The target was a bacterial response regulator.

Target sequence: MLNVLIITKTPRATGDVKQALRNVNINSFMSHPEDFEKIWLTQFHLVYIEPPMDEFEYEQCIKKVRGSNWQIPILLHHKPEKTIHNSCILPQSTKPKELALLMRSIARPKTITPKIRIKYKDLVLDIDKRTVKRGEKTLELRNKEFCMLELLMEKKGRTVTKRELTEILWDSQTTLLSNTLESHMSKLRKKIDREFKRKLIHTVPFVGYRLE

Starting minibinder: SDYLQDEIRYSVQQVRQFIKWVAEQGSSPENIRALRRILRILERMARSGDLDEIERLLEEVERESEKLRPQSRDMILIVVRKLRRILREARAQQ

Folding the sequences together gives this model.
Amino acid sequence: MLNVLIITKTPRATGDVKQALRNVNINSFMSHPEDFEKIWLTQFHLVYIEPPMDEFEYEQCIKKVRGSNWQIPILLHHKPEKTIHNSCILPQSTKPKELALLMRSIARPKTITPKIRIKYKDLVLDIDKRTVKRGEKTLELRNKEFCMLELLMEKKGRTVTKRELTEILWDSQTTLLSNTLESHMSKLRKKIDREFKRKLIHTVPFVGYRLE
Amino acid sequence: SDYLQDEIRYSVQQVRQFIKWVAEQGSSPENIRALRRILRILERMARSGDLDEIERLLEEVERESEKLRPQSRDMILIVVRKLRRILREARAQQ
């Protein structure tokens, strides 16, 4: 079974598409472009950006998807200005059954699976099982600590700003309190680095954090 | 209205299928139990004809989603945001 995210402004018009996707064992989730914020894409096999959508909004959706996940296939309704990694352009006048078969073809290869494992030096993170090891030591992280670590590892040594961490990990209604983020990061740092000579989590003063 | 009720029923099926999928991926029993509580709330919502009750149940789903792993929470939030938008449209038609 495949999980597909459809970014659409016209979900009422998708009844035939929903049925066609169900017939090929695709679980489709629909989001308005304005509601598509701070979404972890690791549970989806494909993203489809459906018309109508103006060019600015279209490019912003593509940027959001690639900023969240570099590898997830994106199905697009017209060619973007820049070439997009792992993308496919939907032929004009594609019927619902043709769309469903195309989605299975793009999303499917050998993968209903893979559990995503991220490795950096002696740190190993299993996203599906939500387990973390450093060397031989299994670490017990709280949900926010795990998500902070996952984001830092995904960025591979780039600085992640305090704003990025807050916006991605906390909902839009969370008051941005610097001591809340710093408290979670302090607990994460103690669990990751305390018993090791090589410190992996580094503070970039006034900016944020990175894994190095 | 009929569209809102159809979309709630569709969301029940979506979440049921998602629970099966995350169980196959080896999700923790705690995460699965939280998803099943959410499924039961959606099933109650599907039987309701009262827009105020549907809104309260959506708030309850959102509160329960805070107990989920972030990736599961984000899948549920997509459902909540979709249904909330449809609910606003239904209220505007009254």

All structures and binding changes here came from computational prediction, not from measurement.

Under p.Phe18Met and p.Arg85Tyr, the binder's predicted affinity fell sharply. In the starting design, its Phe18 had rested on the target's Phe29, while its Arg85 lay against His32 and formed salt bridges with Glu34 and Asp35. The variant gave up an aromatic ring and a positive charge, but it could not be placed reliably on the target, and neither swap could be singled out.

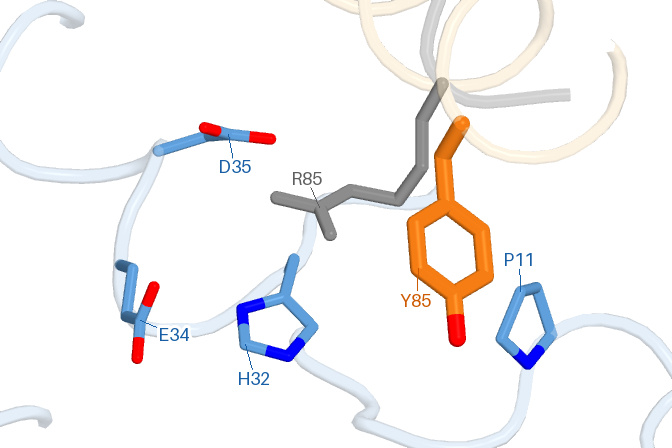
The p.Arg85Tyr swap near target Pro11, His32, Glu34 and Asp35, with the old side chain gray, the new one orange and the target's residues blue. Dashes in these pictures mark polar contacts in a single prediction; the text counts only contacts that most of the models share.

In the p.Met75Leu variant, the modelled bond with the target was far stronger than in the parent sequence. On binder helix 4, leucine kept methionine's contacts with target Phe29, Gln43 and Phe44 and dropped the one with Asn3. Its compact, branched side chain probably fitted this aromatic patch better. Binder Phe18 and Gln71 also made new contacts with target Gln43, and the swap was carried forward.

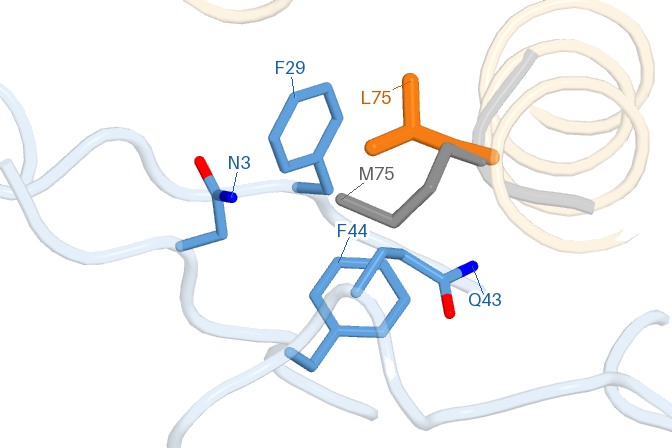
The p.Met75Leu swap with target Asn3, Phe29, Gln43 and Phe44.

For the binder in complex with the target, p.Arg81Val was predicted to reduce affinity. Valine touched target Asp35 as arginine had, and binder Arg69 even gained a salt bridge to Asp128, so the contacts did not explain the loss. A nonpolar side chain may have been a poor neighbour for the aspartate. The parent sequence stayed.

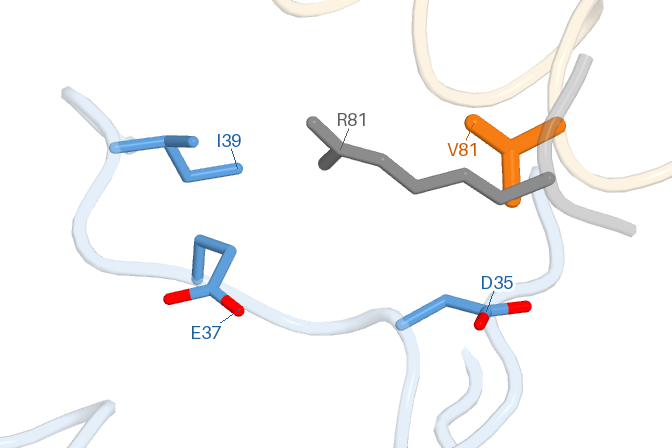
The p.Arg81Val swap with target Asp35, Glu37 and Ile39.

With p.Gln14Ser and p.Arg81Asn, computed affinity moved upward. On binder helix 1, serine preserved glutamine's contacts along the target strand from Asn27 to Phe29 and added a hydrogen bond to Asn27, which binder Gln17 now touched too. Asn81 remained against target Asp35 and, unlike valine, was polar. Either swap could have helped, and both entered the parent sequence.

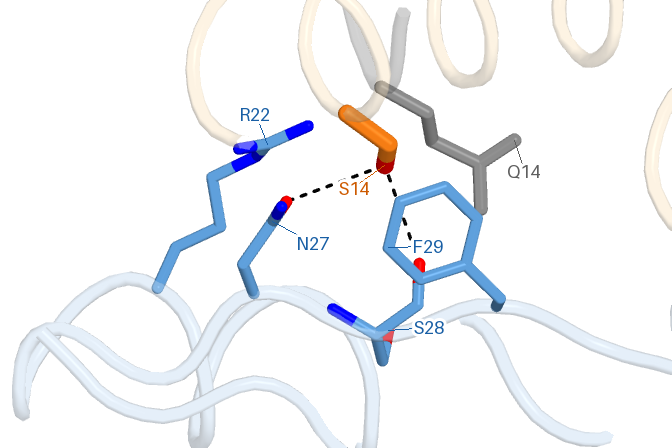
The p.Gln14Ser swap with target Arg22, Asn27, Ser28 and Phe29.

In the p.Phe18Tyr variant, binding was predicted to be about as strong as in the parent sequence. Either ring leaned on target Gln43, and the added hydroxyl found no new partner, while binder Gln71 lost a hydrogen bond to Thr42. The swap was not kept.

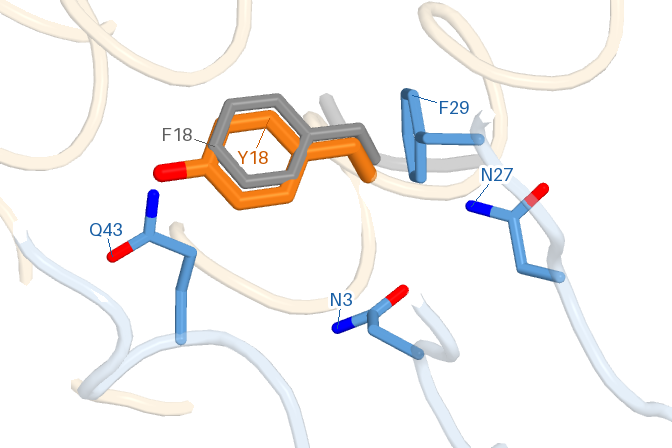
The p.Phe18Tyr swap with target Asn3, Asn27, Phe29 and Gln43.

Together, p.Asp74Trp and p.Leu75Glu made a strongly affinity-reducing change in the model. Binder Asp74 had touched target Ile39 and Trp40 and hydrogen-bonded to the latter's backbone. The binder now sat differently, with Trp74 occupying Leu75's former patch of Phe29, Gln43 and Phe44, and Glu75 pairing with target Lys18. A charge was probably unwelcome on that patch, though tryptophan's bulk may also have forced the move. Both swaps were discarded.

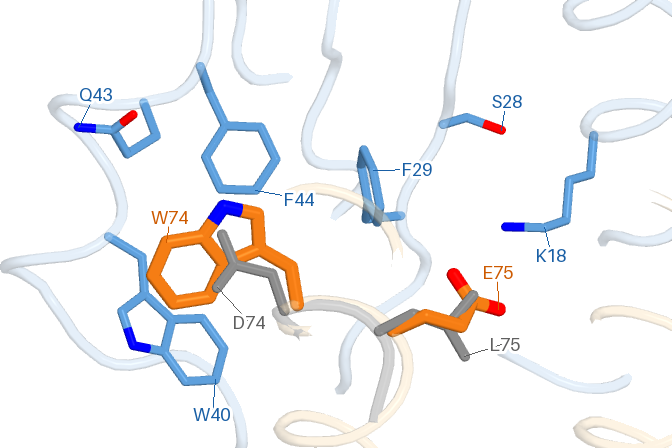
The p.Asp74Trp and p.Leu75Glu swaps with target Lys18, Phe29, Trp40, Gln43 and Phe44, the old binder laid onto the new pose.

Under p.Tyr10Arg and p.Arg73Gln, expected affinity dropped steeply. Binder Tyr10 had lain against target Lys18 and Arg22 and hydrogen-bonded to Ser28. In a changed pose, Arg10 ended up by Thr42 and Asp128, perhaps repelled by those basic neighbours. Binder Arg73 had only grazed target Trp40, and Gln73 made no lasting contact, so the tyrosine seemed the likelier loss. The parent sequence was retained.

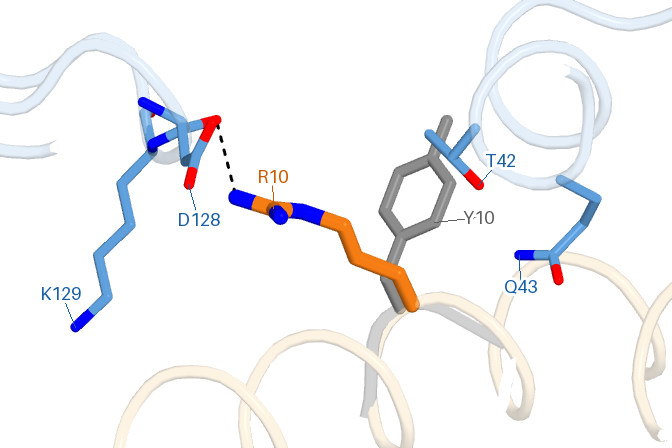
The p.Tyr10Arg swap with target Thr42, Gln43, Asp128 and Lys129, the old binder laid onto the new pose.

In the variant with p.Tyr3Asp and p.Gln71Met, the modelled bond roughly matched that of the parent sequence. Binder Asp3 replaced tyrosine's hydrogen bond to the backbone of target Arg12 with a salt bridge to that residue. Met71 traded a hydrogen bond to target Thr42 for packing against Trp40 and Thr42, still holding Gln43. Gains and losses may have cancelled, and neither swap was adopted.

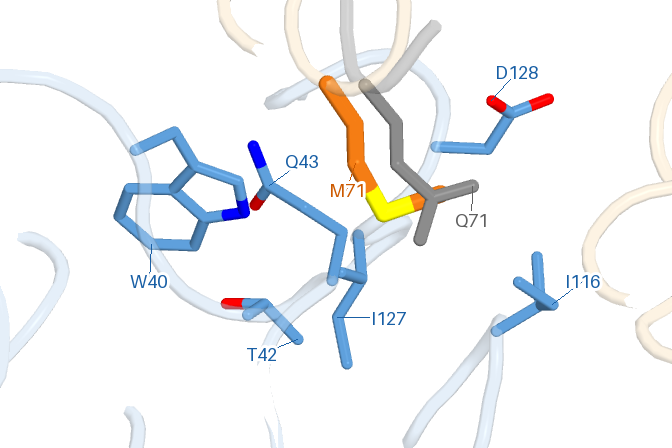
The p.Gln71Met swap with target Trp40, Thr42, Gln43, Ile116 and Asp128.

For the complex, p.Gln25Phe with p.Leu75Ser was predicted to reduce affinity greatly. Binder Gln25 had touched target Pro114, and Leu75 had covered Phe29 and Phe44. No dependable binding arrangement emerged for the variant, which was set aside. Small, polar serine would cover those rings poorly, although the new phenylalanine could have shared the blame.

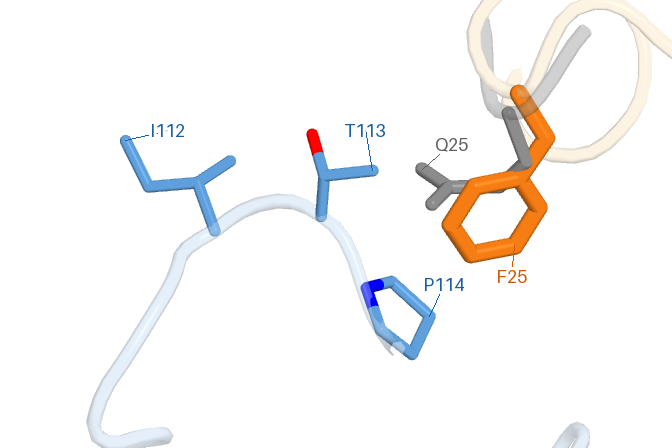
The p.Gln25Phe swap near target Ile112, Thr113 and Pro114, the variant laid onto the earlier design's pose.

Under p.Gln17Glu, computed affinity moved downward. Both side chains lay against target Met1 and Asn27, so the contacts offered no explanation. As the two are similar in shape, the cost plausibly came from placing a negative charge where it had no salt bridge. Glutamine stayed.

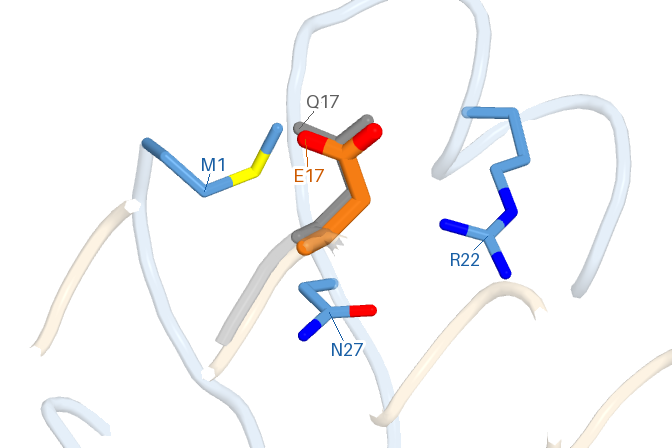
The p.Gln17Glu swap with target Met1, Arg22 and Asn27.

In the variant with p.Tyr3Phe and p.Ile78Ala, predicted binding was far weaker than in the parent sequence. Binder Tyr3 had engaged target Arg12, and Ile78 had nestled among Leu5, Ile39 and Phe44. The variant's position on the target was uncertain. Alanine would leave that hydrophobic site largely empty, probably a greater loss than tyrosine's hydroxyl. The pair was dropped.

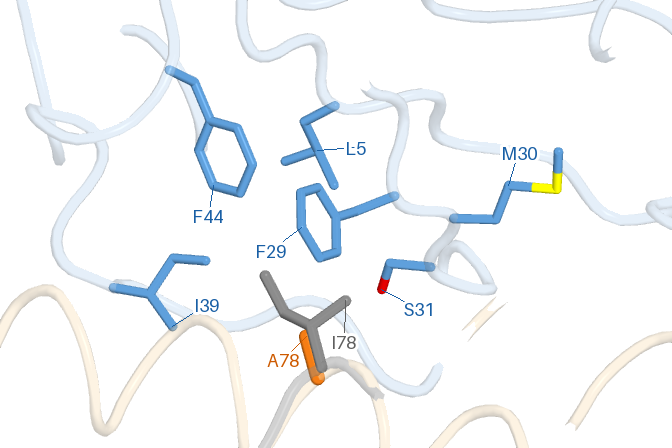
The p.Ile78Ala swap with target Leu5, Phe29, Ile39 and Phe44, the variant laid onto the earlier design's pose.

Combined with p.Lys82Tyr, p.Tyr3Phe was an affinity-enhancing change in the model. Binder Phe3 gave up the hydrogen bond to target Arg12 but packed against both it and Pro11. Where Lys82 had merely brushed target Met30, Tyr82 lay on Met30 and Pro11, and binder Tyr10 also reached Met30. The rings seemed to cover this nonpolar surface jointly, and both swaps joined the parent sequence. That Phe3 was tolerated here pointed to Ala78 as the previous round's problem.

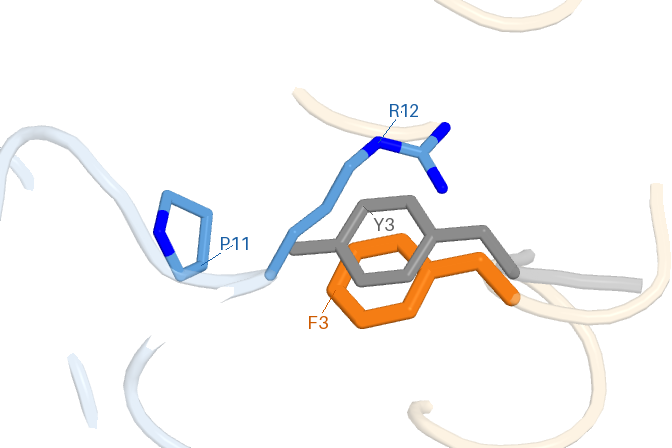
The p.Tyr3Phe swap with target Pro11 and Arg12.

Under p.Gln13Lys, predicted affinity hardly moved. Binder Gln13 had hydrogen-bonded to target Arg22, whereas lysine only skimmed Arg22 and Asn27. That bond apparently contributed little, and the parent sequence was unchanged.

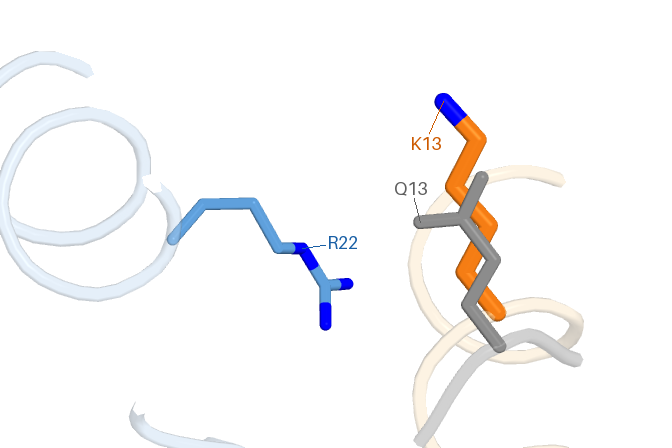
The p.Gln13Lys swap with target Arg22.

In the variant with p.Arg69Trp and p.Arg85His, the computed bond was about as strong as before. In a binder loop, Trp69 still touched target Asp128 and Lys129, shedding both a salt bridge to the former and a like-charge encounter with the latter. His85 kept target His32 but lost the salt bridges to Glu34 and Asp35, while binder Ile86 reached Pro11. These charge pairs seemed dispensable, so losing those of Arg85 probably did not alone explain the first round. Neither swap was kept.

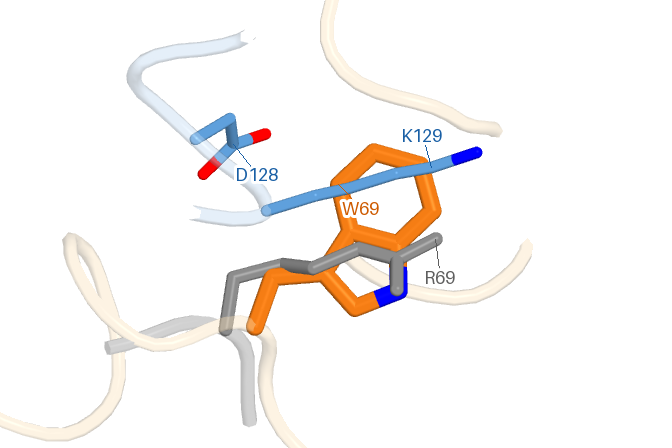
The p.Arg69Trp swap with target Asp128 and Lys129.

For the bound design, p.Gln17Ala with p.Pro70Ile was predicted to be roughly affinity-neutral. Binder Ala17 kept target Met1 but no longer reached Asn27, and Ile70 lost proline's contact with target Arg130. Binder Arg69 also parted from the like-charged Lys129. Tolerance of alanine fitted the idea that charge had been Glu17's drawback. The parent sequence stood.

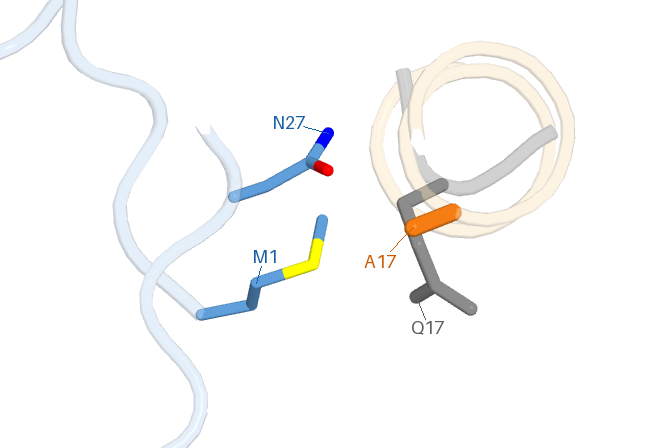
The p.Gln17Ala swap with target Met1 and Asn27.

The best design carried p.Tyr3Phe, p.Gln14Ser, p.Met75Leu, p.Arg81Asn and p.Lys82Tyr. It had a confidently modelled interface and was predicted to bind far better than the start.

Final sequence: SDFLQDEIRYSVQSVRQFIKWVAEQGSSPENIRALRRILRILERMARSGDLDEIERLLEEVERESEKLRPQSRDLILIVVNYLRRILREARAQQ

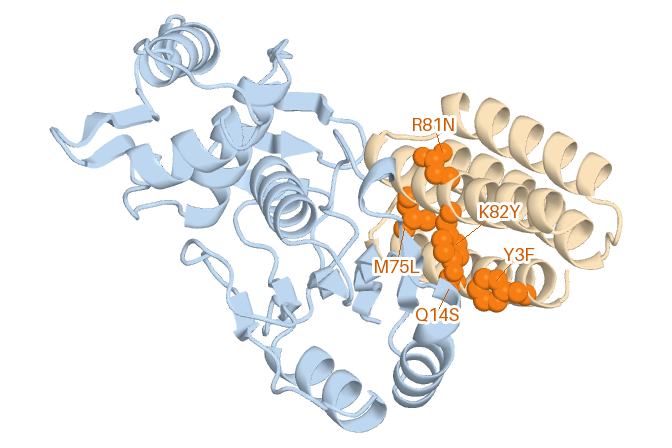
The whole final complex, with the target pale blue, the binder pale orange and the side chains that differ from the start as orange spheres.

Overall, the predictions favored branched hydrophobic side chains on binder helix 4, with Leu75 against target Phe29 and Phe44 and Ile78 against Leu5, Ile39 and Phe44. They also favored aromatic rings at binder positions 3, 10 and 82, around target Pro11 and Met30, with Tyr10 hydrogen-bonding to Ser28. Small polar residues did well as a pair: binder Ser14 along the target's Asn27 strand and Asn81 beside Asp35. Binder positions 13, 69 and 70 appeared more forgiving, and gaining or losing salt bridges seemed to matter less than hydrophobic fit. On the binder, the predictions argued against glutamate at 17 and valine at 81 and, from paired swaps only, against polar or charged residues at 75, a small one at 78 and arginine at 10.